# Nanobody edits against a bacterial HEAT repeat protein

The starting design is a nanobody (VHH) that lays its CDR loops across a mostly helical face of a bacterial HEAT repeat domain-containing protein. All structures here are predictions, and every verdict on binding is computed from them rather than measured.

Target: MSNKFLIQALQEHNLPVWDKLHIVLDLAEKKDNEIYPIILDFIEQPEFKRCKGTLIYALENYPPEPLFEKAIDWLIHGEFEVAHGAFNIINKISKLSGDQVDNAYEIIKTFSTNHQNERWRTELLNDVLDMFE

Starting nanobody: EVQLVESGGGLVQPGGSLRLSCAASGYTLSTSFVGWYRQAPGKGREFVAAINWYGRTFYADSVKGRFTISRDNSKNTVYLQMNSLRAEDTAVYYCAAKEFDDDPYDYWGQGTQVTVSS

A model of the two together, with the target as the first chain:
């Protein structure tokens, strides 16, 4: 069955969320290029509010650099799986500009200073800050 | 009626191992997000490990490399293999389950005691 048929099913059939998530994970594991913009769209839809972590995990199969700024936002504001997915995306980036690093460092540091976080989030935030040093 | 039942706790020497089990009845763990939490006396409950519905695992920094979470769908059971145990691991260990990561936990077990002492 072709990847195009599966992508068409996502768009033309009213599938249950579980079935859509299985298709997304399967195609993303294969690094399908057509599913990538669909994943980004799904993250913003109310239908997937409870399972953004799965969608962000699917994005880990793609180049991380275009996702850097989104990943910083997800790291800070996301729930458990979302924040961990964001960390994995950031951790794979090999090259950032000095301005990107400086901006992200300030955002994370300011958030950490101004918020009382659970230990698991503090650990993630500190690990990212350590990467930038 | 839904129940999560932890077992496998006990007294163990530092450096020893234990395997905790979380067995469910009335609830399917194979399609769930399942977490292990622990609480020492006078302290807050803290995250230990989790496994999500498609098998991805998560660990607290303090247990990475020592603890392994796994799931046996045929027994509707999640396990926590705990190696290289330390005195700091002494706590009551709870399992909890929810459908998706952004949900509140639907169910909690009653807990099993782990004591690491010479």
């Amino acid at each position: 069955m072709s990847n195009k048929f599966l992508i068409q099913a996502l768009q033309e059939h009213n599938l249950p969320v579980w079935d859509k998530l299985h298709i997304v994970l399967d195609l993303a594991e294969k690094k399908d290029n057509e599913i990538y913009p669909i994943i980004l769209d799904f993250i913003e839809q109310p239908e997937f509010k409870r399972c953004k972590g799965t969608l962000i995990y699917a994005l880990e199969n793609y180049p991380p650099e275009p996702l850097f700024e989104k990943a910083i936002d997800w790291l800070i504001h996301g729930e458990f799986e979302v924040a961990h997915g964001a960390f994995n995306i950031i951790n794979k980036i090999s090259k950032l500009s000095g301005d990107q690093v400086d901006n992200a460092y300030e955002i994370i540091k300011t958030f950490s200073t101004n918020h009382q976080n659970e230990r698991w989030r503090t650990e993630l935030l500190n690990d990212v800050l350590d990467m930038f040093e | 009626e839904v129940q999560l039942v932890e077992s496998g706790g006990g007294l163990v020497q530092p450096g020893g191992s234990l395997r905790l089990s979380c067995a469910a009845s009335g609830y399917t763990l194979s399609t769930s997000f399942v977490g292990w939490y622990r609480q020492a006396p006078g302290k807050g409950r803290e995250f230990v490990a989790a496994i999500n519905w498609y098998g991805r695992t998560f660990y607290a920094d303090s247990v990475k490399g020592r603890f392994t979470i796994s799931r046996d769908n045929s027994k509707n059971t999640v396990y926590l293999q705990m190696n290289s145990l330390r005195a700091e691991d002494t706590a009551v260990y709870y399992c909890a389950a929810k459908e998706f990561d952004d949900d509140p936990y639907d169910y909690w077990g009653q807990g099993t005691q782990v004591t690491v002492s010479s």

Numbering runs sequentially along each chain, without an antibody scheme. In CDR2, Trp53 and Tyr54 cover a target patch that includes Trp18, Leu25 and Tyr57. The binder's Phe33, Phe47 and Phe58 gather around target Phe80, while the acidic CDR3 lies along target Arg50. Each mutant is compared with the parent sequence, meaning the best design so far.

## F100A

F100A, in CDR3, is expected to hurt binding. Phe100 rests against the target's Trp18, Arg50 and Cys51, whereas alanine reaches only Arg50. A methyl group is probably too small to cover this largely nonpolar spot.

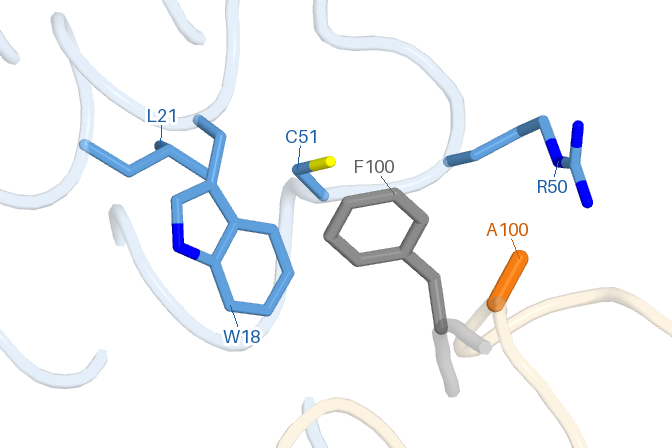
F100A beside target Trp18, Leu21, Arg50 and Cys51, with the old side chain gray, the new one orange and target residues blue. Dashes in these pictures mark polar contacts in a single prediction; the text counts only contacts that most of the models share.

## F58W

The CDR2 edit F58W is expected to help, and it joins the parent sequence. Tryptophan meets the same target residues as phenylalanine (Phe80, Glu81 and His84), and its broader ring may cover them more fully. Framework Phe47 also gains contact with target Trp120.

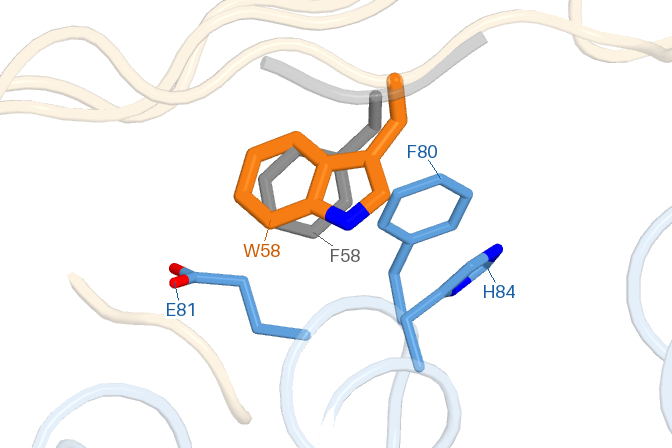
F58W with target Phe80, Glu81 and His84.

## F33H, F100L and D102G

Together, F33H in CDR1 and F100L and D102G in CDR3 are expected to help greatly, and all are carried forward. His33 stays against target Phe80 and Glu81 and adds a hydrogen bond to the latter. Leu100 keeps target Trp18 and Cys51 but trades Arg50 for the nonpolar Leu21. Gly102 gains further backbone hydrogen bonding to target Arg50, while binder Asp103 gives up its Arg50 salt bridge and forms a backbone hydrogen bond with target Glu79. This mutant alone cannot apportion the credit.

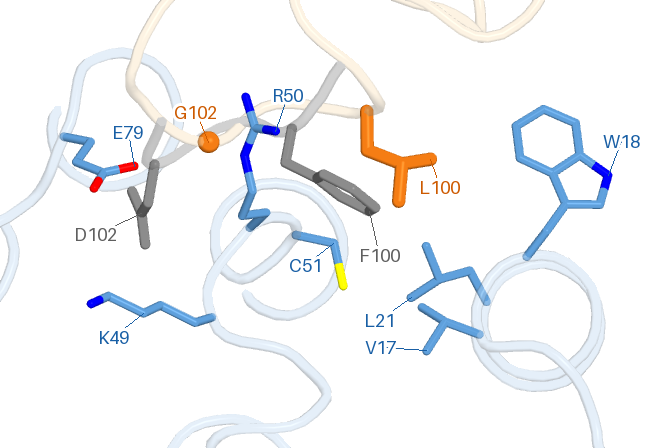
F100L and D102G near target Trp18, Leu21, Arg50, Cys51 and Glu79.

## W58E

W58E is expected to hurt badly. Glutamate still touches target Phe80 and His84 but loses Glu81, and the binder's His33 slips off Phe80. The likely cost is replacing a broad ring with a negative charge beside an acidic target residue.

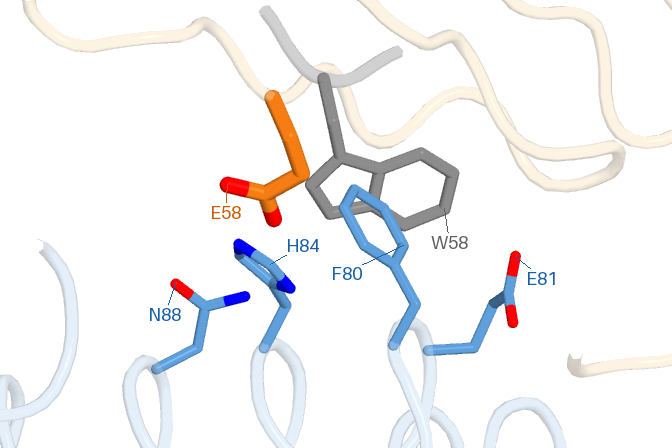
W58E with target Phe80, Glu81, His84 and Asn88.

## R56Y, K98R and L100D

Combining R56Y in CDR2 with K98R and L100D in CDR3 is expected to hurt severely. Tyr56 exchanges a salt bridge with target Glu60 for a hydrogen bond to Asn88, and Arg98 only grazes the target. Asp100 leaves target Trp18, Leu21 and Cys51 for Arg50, while binder Gly102 loses its backbone bonds. Lost charge pairing and lost nonpolar contact may both contribute.

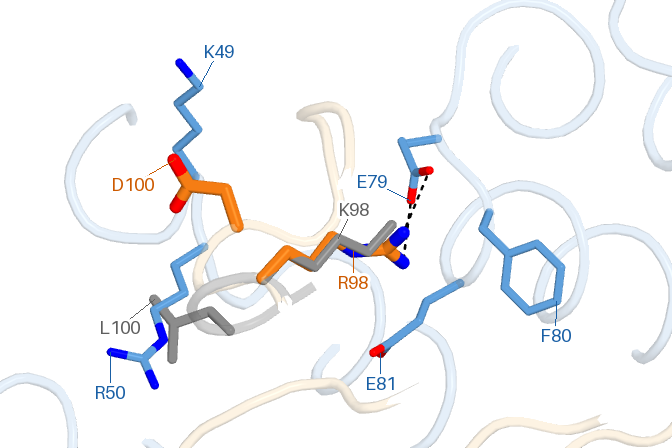
L100D and K98R near target Arg50, Glu79, Phe80 and Glu81, with the old binder superimposed on the new pose.

## E99M, L100E and D103L

The CDR3 edits E99M, L100E and D103L are jointly expected to hurt a great deal. Position 99 remains at the fringe of the interface. Glu100 retains only target Cys51, Leu103 loses the hold on target Glu79, and binder Asp101 loses its bond to the backbone of target Thr54. The loop appears to loosen in several places.

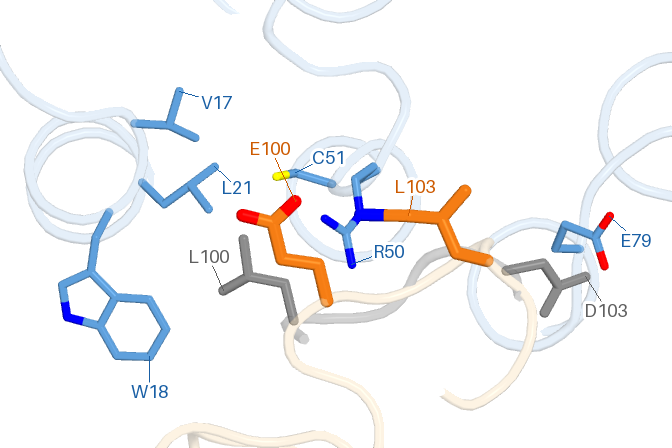
L100E and D103L with target Trp18, Leu21, Arg50, Cys51 and Glu79.

## T31A, G102F and D106T

The mutant with T31A in CDR1 and G102F and D106T in CDR3 is expected to hurt binding heavily. Ala31 still touches target Trp18. Phe102 leans on target Arg50 but lacks glycine's backbone bonds to it, and Thr106 forfeits a salt bridge to the same arginine. A weaker grip on Arg50 is a plausible cause, though no edit is isolated.

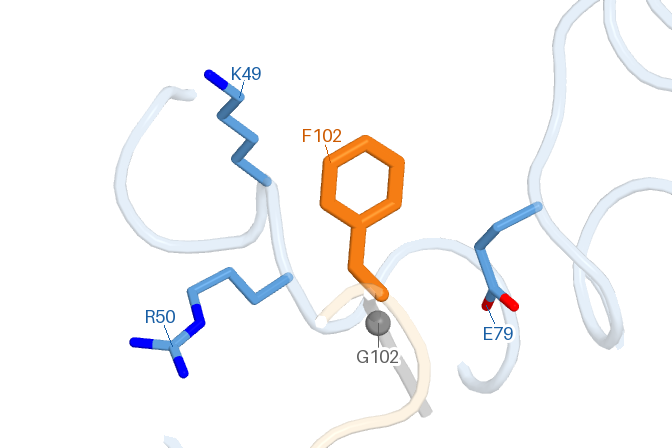
G102F beside target Lys49, Arg50 and Glu79.

## Y54F, L100H and D101F

Y54F in CDR2, with L100H and D101F in CDR3, is expected to hurt sharply. Phe54 keeps tyrosine's contacts and adds target Leu25. His100 hardly reaches the target, and Phe101 takes over its place against Trp18, Leu21 and Cys51. Gone are the hydrogen bonds from Asp101 to target Arg50, Gly53 and Thr54, which nonpolar contact apparently does not replace.

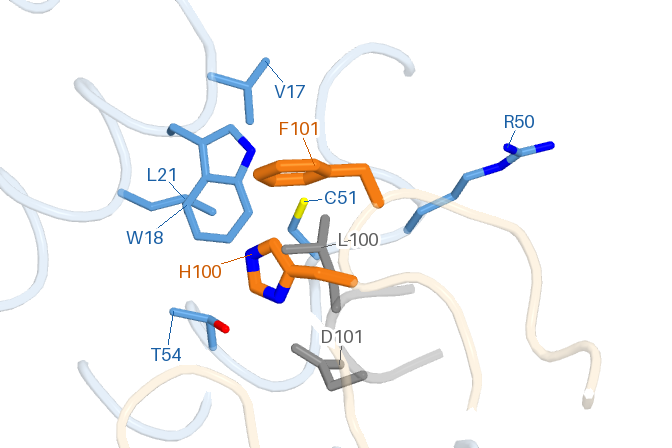
D101F and L100H near target Trp18, Leu21, Cys51 and Thr54, with the old binder superimposed on the new pose.

## L100I

L100I is expected to make little difference, so the parent sequence keeps leucine. Isoleucine likewise sits against target Trp18, Leu21 and Cys51, suggesting that this site accepts either branching pattern.

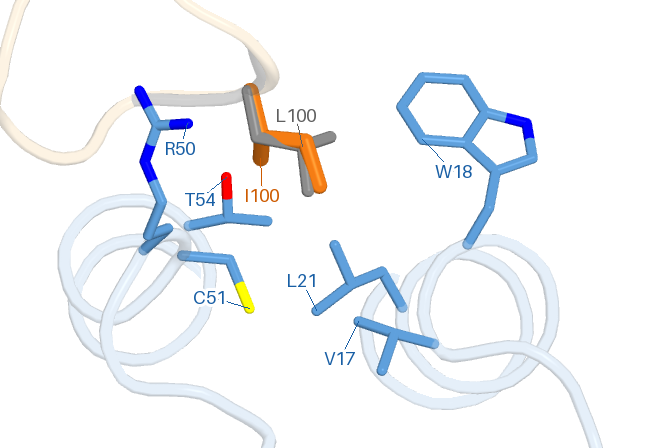
L100I with target Trp18, Leu21, Arg50 and Cys51.

## G102D

Restoring aspartate with G102D is expected to hurt. Asp102 touches target Arg50 and Glu79 but keeps only part of glycine's backbone bonding to Arg50, and binder Asp103 loses its bond to Glu79. Glycine may let the loop settle closer without placing another acid near Glu79. This reversal suggests that D102G contributed to the earlier gain.

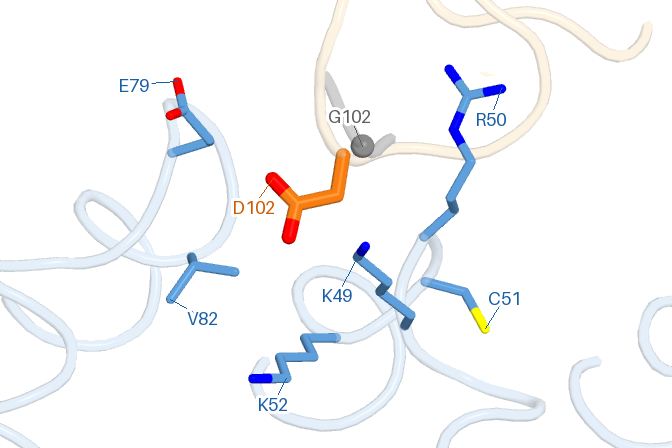
G102D beside target Arg50, Cys51 and Glu79.

## L100E

On its own, L100E is expected to hurt. Glutamate forms a salt bridge with target Arg50 but abandons Trp18, Leu21 and Cys51, and binder Asp101 loses its hydrogen bonds to target Thr54. The new charge pair seems a poor exchange for those contacts.

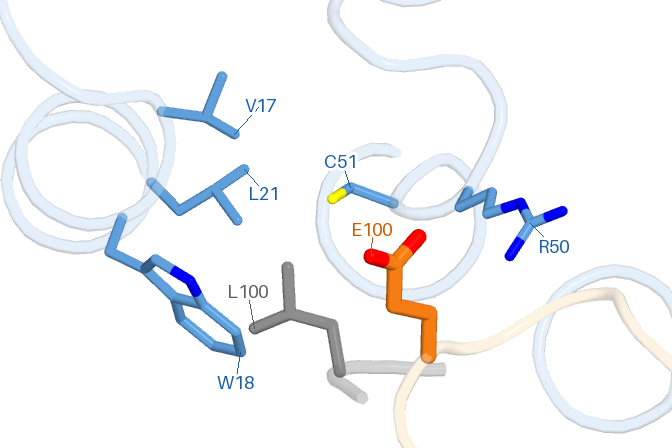
L100E with target Trp18, Leu21, Arg50 and Cys51.

## D103S

D103S is expected to hurt, even though it removes a negative charge near target Glu79. Serine only brushes that residue and loses the backbone hydrogen bond to it, while binder Gly102 and Pro104 lose backbone bonding to target Arg50. Aspartate may help hold the loop in shape.

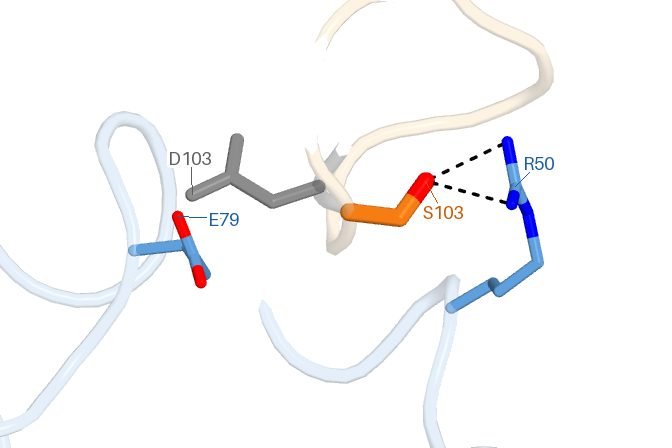
D103S with target Arg50 and Glu79.

## Y54L

Y54L is expected to help and enters the parent sequence. Tyrosine lies against target Thr54 and Tyr57, whereas leucine keeps Tyr57 and swaps Thr54 for Leu25. A compact aliphatic side chain may fit better between these hydrophobic neighbours.

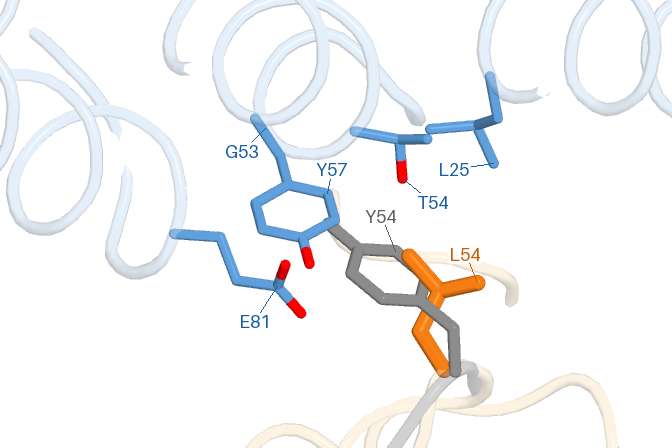
Y54L with target Leu25, Thr54 and Tyr57.

## H33N

H33N is expected to hurt considerably. Asparagine loses histidine's contact with target Phe80 and its hydrogen bond to Glu81. Binder Asn52 and Trp58 also let go of Glu81, and a new salt bridge to it from Lys98 does not compensate. Histidine probably suits this spot because it offers both a ring and a hydrogen bond donor.

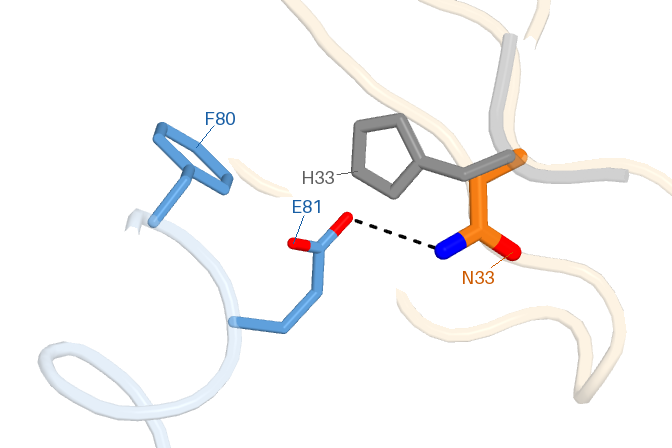
H33N beside target Phe80 and Glu81.

## A50S

The CDR2 edit A50S is expected to leave binding about the same and is not kept. Either side chain only skims target Phe80, so the hydroxyl seems to add little.

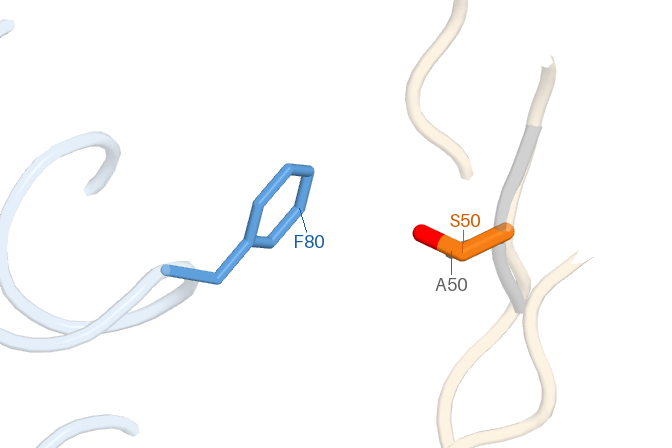
A50S with target Phe80.

## The resulting design

The best design carries F33H, Y54L, F58W, F100L and D102G. It has a confidently modelled interface and is predicted to bind far better than the start.

Final nanobody: EVQLVESGGGLVQPGGSLRLSCAASGYTLSTSHVGWYRQAPGKGREFVAAINWLGRTWYADSVKGRFTISRDNSKNTVYLQMNSLRAEDTAVYYCAAKELDGDPYDYWGQGTQVTVSS

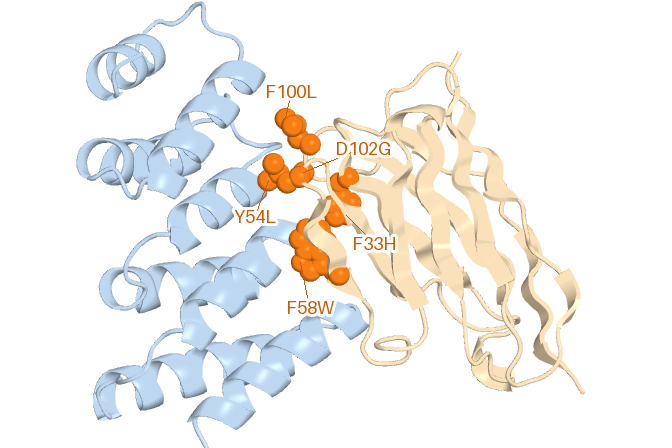
The final complex, with the target pale blue, the binder pale orange and the side chains that differ from the start as orange spheres.

## What this target wants

The predictions favor nonpolar cover for the target's hydrophobic patches: leucine or isoleucine at binder position 100 for Trp18, Leu21 and Cys51, and leucine at 54 for Leu25 and Tyr57. Around target Phe80 and Glu81, they favor tryptophan at 58 and a hydrogen-bonding histidine at 33.

Along target Arg50 and Glu79, the favored CDR3 has glycine at 102 and aspartate at 103, supporting backbone hydrogen bonds. The binder's Trp53, Arg56, Asp101 and Asp106 also carry modelled contacts, though none was edited alone.

The predictions argue against acids at 58 or 100, shrinking 33 or 100 to asparagine or alanine respectively, and putting aspartate, or probably anything bulky, at 102. A new salt bridge is not expected to pay when it costs nonpolar packing and existing hydrogen bonds.